Student: The target is a START-like domain-containing protein from Prevotella: MSTNKKRILLEYELNANSPTVIWPLISEAGGLERWFADEVERNGNKLKFTWGTSYMNKDEKTATIIKEEKDRLIRFKWDDDDDDAAYCEMKIEIGEITNDCMLAITDFAEEGDLDSLRELWDDNMEMLHQASGI

The starting design is a 91-residue minibinder: MTDEEMQKEVDKLVEKIEFALKAPPRKNGKKHQKIVGAADELMELLKTTTSPTQRAIVRAGLKEALADLKEYGSDWEVLQAAAARVEAALA

Predicted complex (target, then binder):
Amino acid sequence: MSTNKKRILLEYELNANSPTVIWPLISEAGGLERWFADEVERNGNKLKFTWGTSYMNKDEKTATIIKEEKDRLIRFKWDDDDDDAAYCEMKIEIGEITNDCMLAITDFAEEGDLDSLRELWDDNMEMLHQASGI
Amino acid sequence: MTDEEMQKEVDKLVEKIEFALKAPPRKNGKKHQKIVGAADELMELLKTTTSPTQRAIVRAGLKEALADLKEYGSDWEVLQAAAARVEAALA
């Protein structure tokens, strides 16, 4: 049982120049349901994500929001993660030259898993683009 | 390819399966495609490798992947099918 995860920072350019367009997609249950999970419930600082079809089986994971700044960032911890230092953060940044928004992702995994984690987020961002055009 | 290079490649594929099985699923089932793809790569290595030592390395990786697929993937038909193919390849 290892809890020595490494931090990774991933930056993705978005086809949007206003944080207010992006914020609902990363902070609201309805927004997250478009790209991150099949069903999302948010109750206060608690998030419940569900993946899978209603016909067979579903995977559920819960998370707790530990930091939230409207139109800027949301940070949560997976409830089943043993590493106290680990979290997942989505932060909206504005490009200095183009004024296009970027989404900065901070996440954690053991060193041997960092490439796979990058692939996971690349796929998440492709879903976001497909669902919203950004 | 040396025995060490084969061991490293097999370890990478097994770890990829294990990570994807434990990570949150994603919409559109793309993580399952990555799991199946890595299992297929291991089976292809077994088909194309003639060195007895390297075949043993690949078979050990396939056994580990099979155990992971049975433990974590049993709720999904596509992963059950992958486990069955791995089991057949090991027979």

How does it sit on the target?

Tutor: It has no reliable placement. All structures and binding outcomes here are predictions, with no measured affinities behind them. Each mutant of the binder is compared with its parent, the best design so far.

Student: What is the verdict on K27Q: tighter, looser or the same?

Tutor: Looser, by prediction. Neither version is reliably placed, so contacts cannot explain why this loop position prefers lysine.

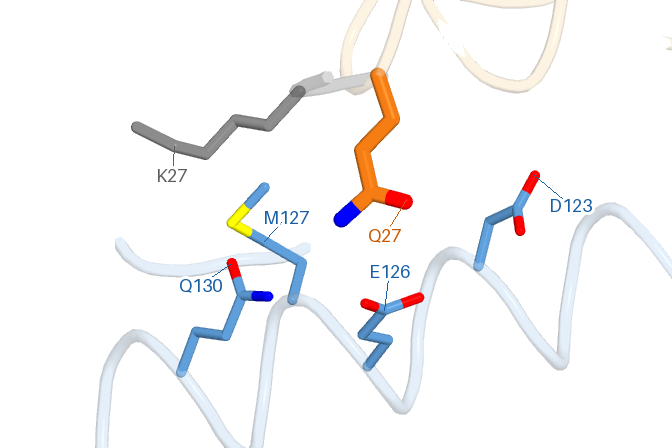
K27Q near target D123, E126 and M127, with the old binder overlaid on the new pose, the old side chain gray, the new orange and target residues blue. In every panel, a dashed line is a polar contact in that particular model; the text goes by what most predictions agree on, which may be fewer bonds.

Student: Is binding better after D75L?

Tutor: Not better; predicted binding is about unchanged. The loop leucine only grazes target M56 and N57.

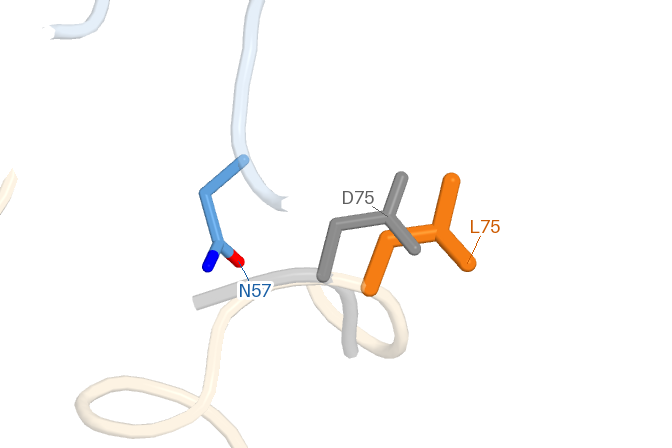
D75L beside target N57.

Student: If R26T were the only difference, would binding stay the same?

Tutor: No, it is expected to increase. The binder now takes a definite pose, with this loop threonine against target D123. A shorter side chain may fit more easily. This becomes the parent.

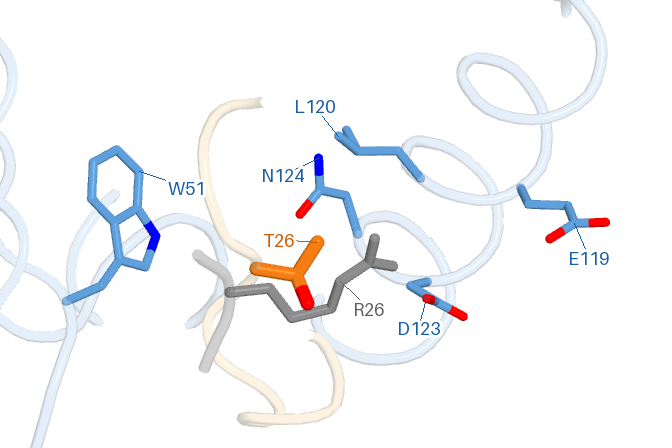
R26T near target W51, L120 and D123.

Student: Your verdict on E15R?

Tutor: Tighter, as modelled. In helix 1, glutamate hardly reaches target G112. Arginine rests against target G112 and D113 and forms salt bridges with E110 and D113, plausibly replacing repulsion with attraction. It is kept.

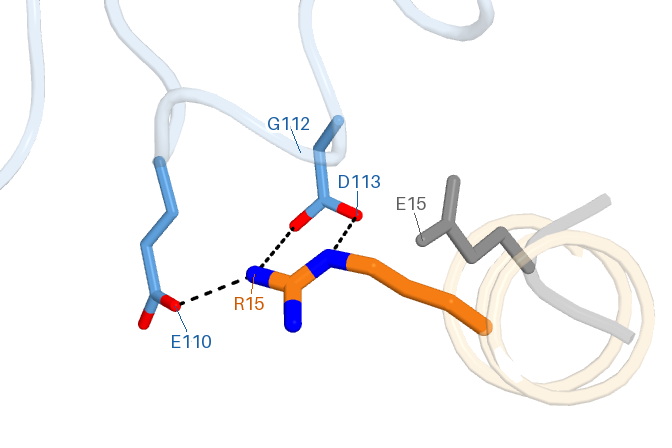
E15R with target E110, G112 and D113.

Student: Does P25M improve binding?

Tutor: No, the prediction is about level. Both loop residues lie against target W51 and D59 and hydrogen-bond to W51 through the backbone, which needs no particular side chain. Elsewhere, contacts with target E119 appear while others with D123 and D59 go. Proline stays.

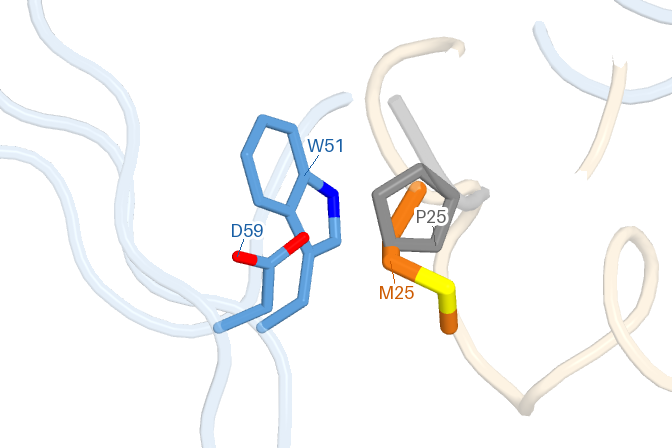
P25M with target W51 and D59.

Student: Would binding stay the same with K22R alone?

Tutor: Yes, roughly, in the prediction. Either positive side chain on helix 1 merely brushes target K61. Binder W76 gains contact with target M56, without evident benefit.

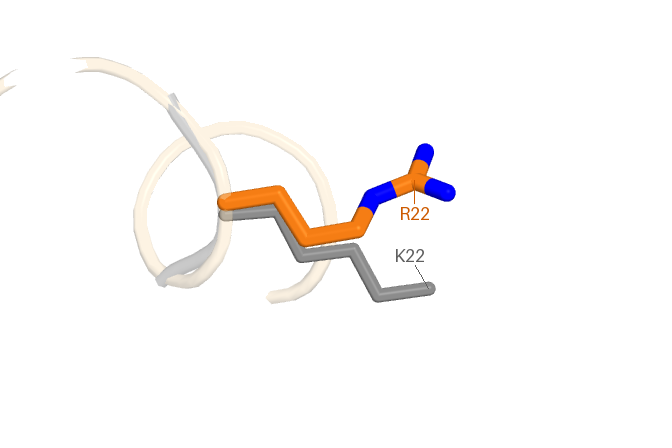
K22R, with no target residue near enough to draw.

Student: Tighter, looser or the same for F19N?

Tutor: Far looser, by prediction. The helix 1 phenylalanine nestles against target D113, S116 and L117; with asparagine, the pose becomes uncertain. A small polar amide probably cannot replace that broad nonpolar surface.

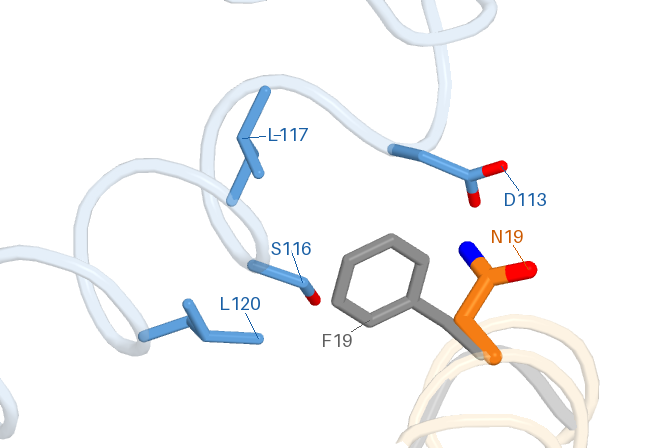
F19N overlaid on the parent's pose, near target D113, S116, L117 and L120.

Student: Is binding better after D75N, or not?

Tutor: Better, yes, as computed. The loop aspartate only skims target M56 and N57, whereas asparagine hydrogen-bonds to target D59. Binder W76 also gains contact with target G52, though binder K31 loses its salt bridge to D59. Leucine removes the charge too, without benefit in the starting design, so the hydrogen bond probably matters. N75 is carried forward.

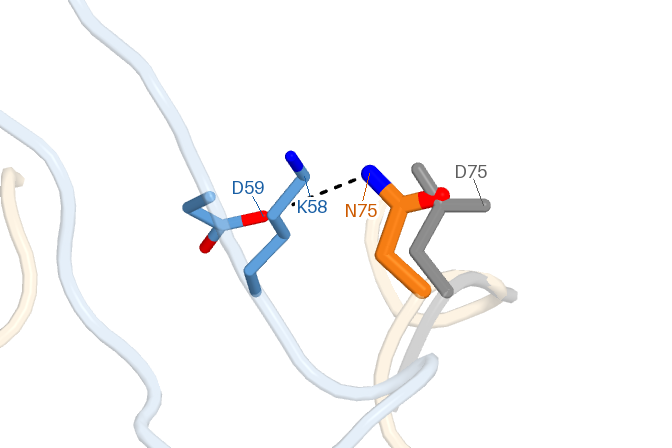
D75N near target K58 and D59, with the old binder overlaid on the new pose.

Student: Would binding hold steady with F19L, P25S and K30T together?

Tutor: No, it is expected to fall sharply, and no dependable pose remains. In the parent, F19 meets the target helix around S116, P25 sits on target W51, and K30 in helix 2 pairs with target E126. Losing the ring is a suspect, given F19N, but these mutations cannot be separated.

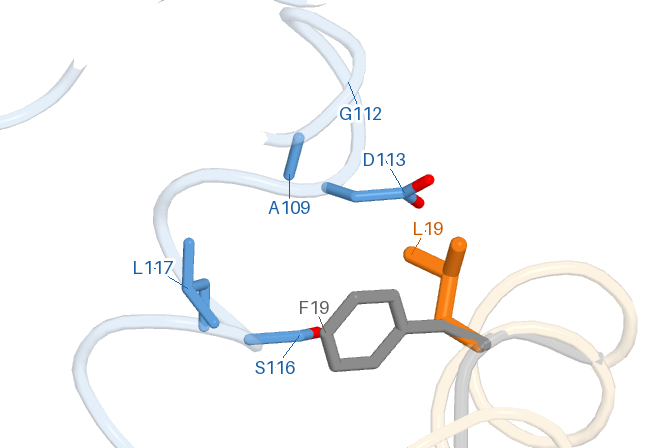
F19L overlaid on the parent's pose, near target D113, S116 and L117.

Student: And the verdict on K30S?

Tutor: Tighter, in the prediction. Serine gives up lysine's salt bridge to target E126, but stays against target D123 and adds a hydrogen bond to it. Binder K31 and K34 now reach target L120, suggesting that a small residue lets helix 2 settle closer. This is the new parent.

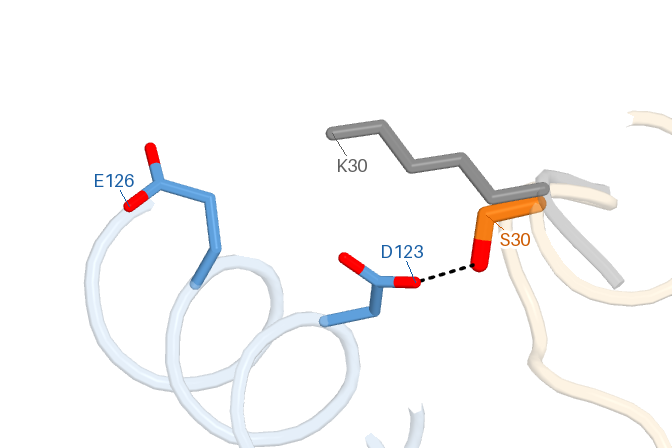
K30S with target D123 and E126.

Student: Is binding better after K22E, N75I and E77Y?

Tutor: No, it is predicted to be far worse. E22 makes a backbone hydrogen bond to target K61, but I75 loses the bond to target D59, and Y77 in helix 4 loses glutamate's bonds to target N57. Helix 2 also sheds packing against target L120 and D123. The lost hydrogen bonds may matter, though no single mutation can be blamed.

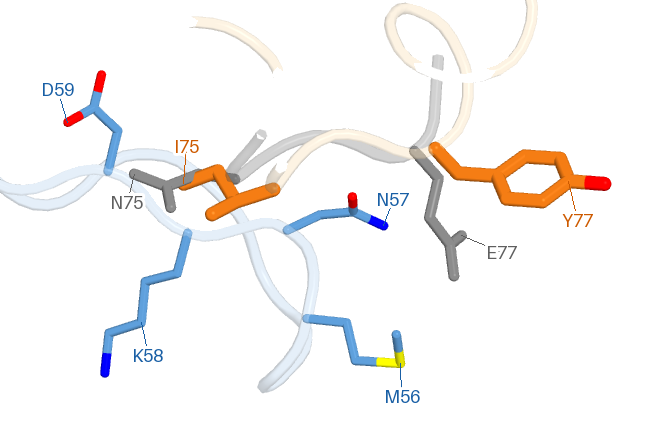
N75I and E77Y with target M56, N57, K58 and D59.

Student: If only W76Y differed from the parent, would binding be the same?

Tutor: No, modelled binding drops steeply. The loop tryptophan spreads across target W51, G52, N57, K58 and D59. Tyrosine still hydrogen-bonds to D59 but lies against N57 alone, and helix 2 loses contacts too. The larger ring system appears to supply packing that the hydrogen bond cannot replace.

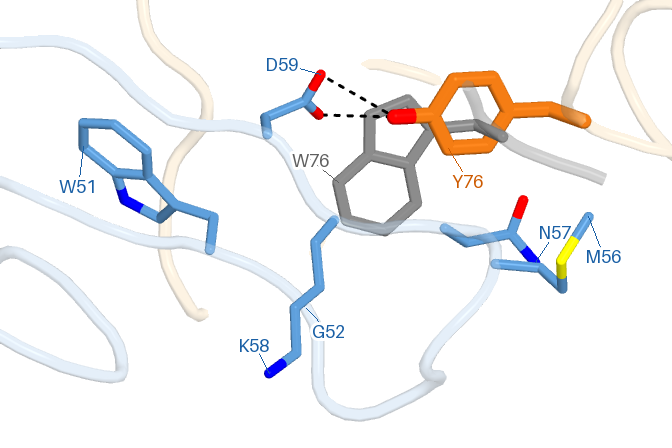
W76Y among target W51, G52, N57, K58 and D59.

Student: Tighter, looser or the same with K27F?

Tutor: Much looser, as computed. Lysine lies along target R34, W35, A37 and M127 and hydrogen-bonds to the backbone of target E33. Phenylalanine keeps much of the packing, but loses that bond and puts a nonpolar ring against acidic target D38. Since glutamine also fares worse, this site probably wants a long chain with a positive tip.

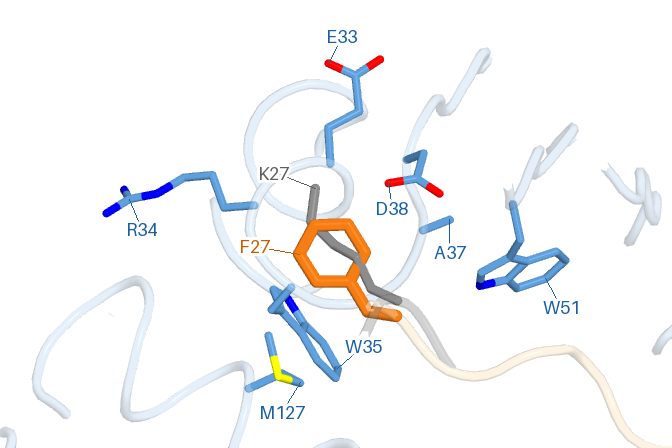
K27F among target E33, W35, A37, D38 and M127.

Student: Do A20F, K31A and K34R together improve binding?

Tutor: Yes, predicted binding is better. In helix 1, A20 has no steady contact, while F20 reaches target S116 and L120. In helix 2, A31 largely lets go of L120, and R34 leaves it while preserving lysine's salt bridges to target E119 and D123. The ring may cover that leucine better than the lysines do, but the credit belongs to the set, which is kept.

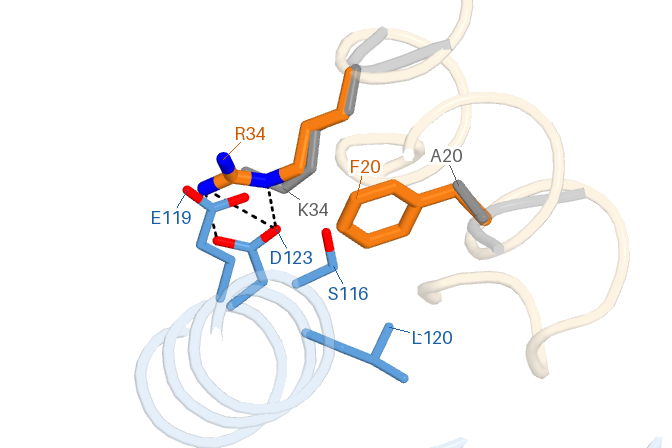
K34R and A20F with target S116, E119, L120 and D123.

Student: Your verdict on R15Q?

Tutor: About the same, by prediction. Glutamine loses the salt bridges but remains against target G112 and D113, hydrogen-bonding to the latter. The parent keeps arginine.

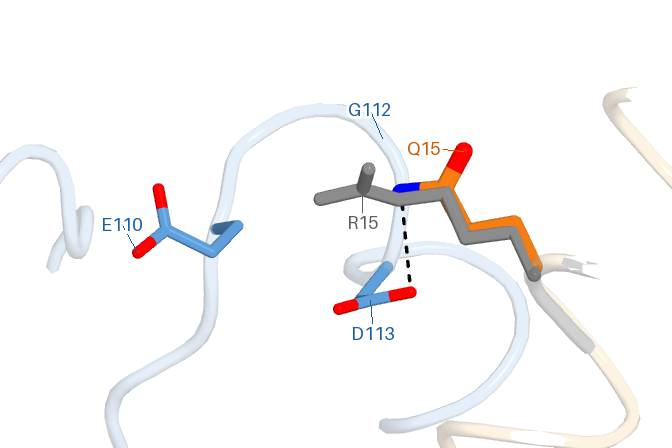
R15Q with target E110, G112 and D113.

Student: Is binding better after R15L?

Tutor: Not better; it is modelled as about equal. Leucine touches target G112 and D113 with no polar bonds. So the benefit of E15R probably comes from removing a negative charge or adding packing, more than from salt bridges.

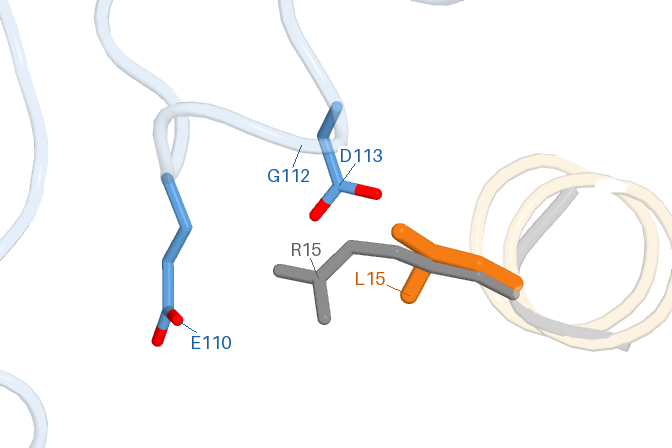
R15L with target E110, G112 and D113.

Student: With E77H as the only change, would binding remain the same?

Tutor: Yes, it is expected to stay about level. Histidine loses the side-chain hydrogen bond to target N57, but keeps the backbone bond and packing there and adds contact with target M56. The acid itself seems dispensable. The parent stands.

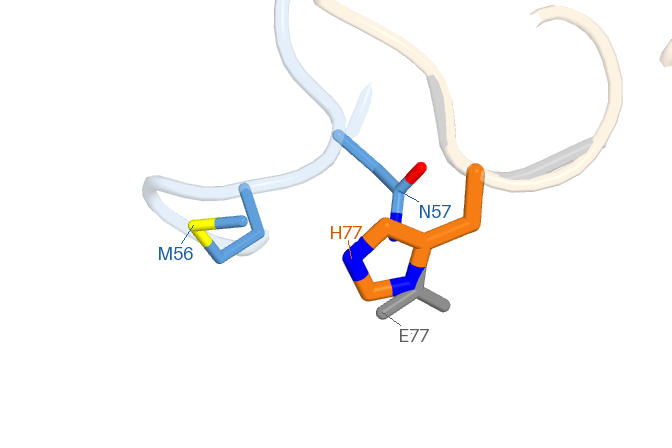
E77H with target M56 and N57.

Student: Which design comes out best overall?

Tutor: The one carrying E15R, A20F, R26T, K30S, K31A, K34R and D75N. It has a confidently modelled interface and is predicted to bind far better than the start: MTDEEMQKEVDKLVRKIEFFLKAPPTKNGSAHQRIVGAADELMELLKTTTSPTQRAIVRAGLKEALADLKEYGSNWEVLQAAAARVEAALA

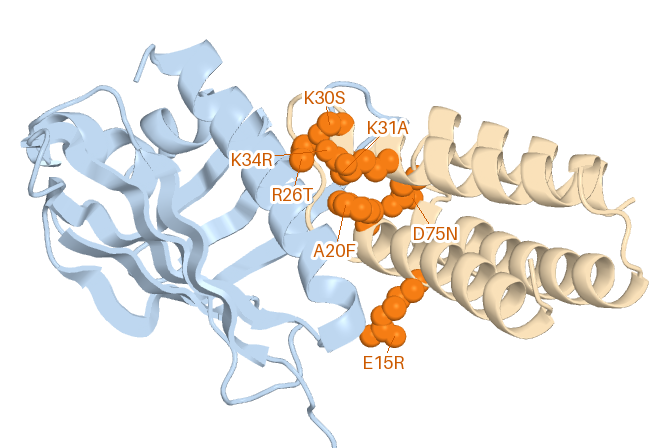
The final complex, with the target pale blue, the binder pale orange and side chains that differ from the start as orange spheres.

Student: What does this target want from a binder?

Tutor: The predictions favor large aromatic anchors: binder F19 against the target helix bearing S116, L117 and L120, and binder W76 across target W51 and N57 to D59. They also favor lysine at binder position 27, which in the best design lies along target W35 and pairs with D38.

Around these, they favor compact polar binder residues: threonine at 26, serine at 30 bonding to target D123, and asparagine at 75 bonding to target D59. Binder F20, A31 and R34 are supported as a group. Binder positions 25 and 77 tolerate substitutions that preserve their backbone hydrogen bonds, and 15 accepts arginine, glutamine or leucine.

The predictions argue against acidic residues at binder positions 15 and 75, which face target acids, and against shrinking the aromatic anchors or removing the charge of binder K27.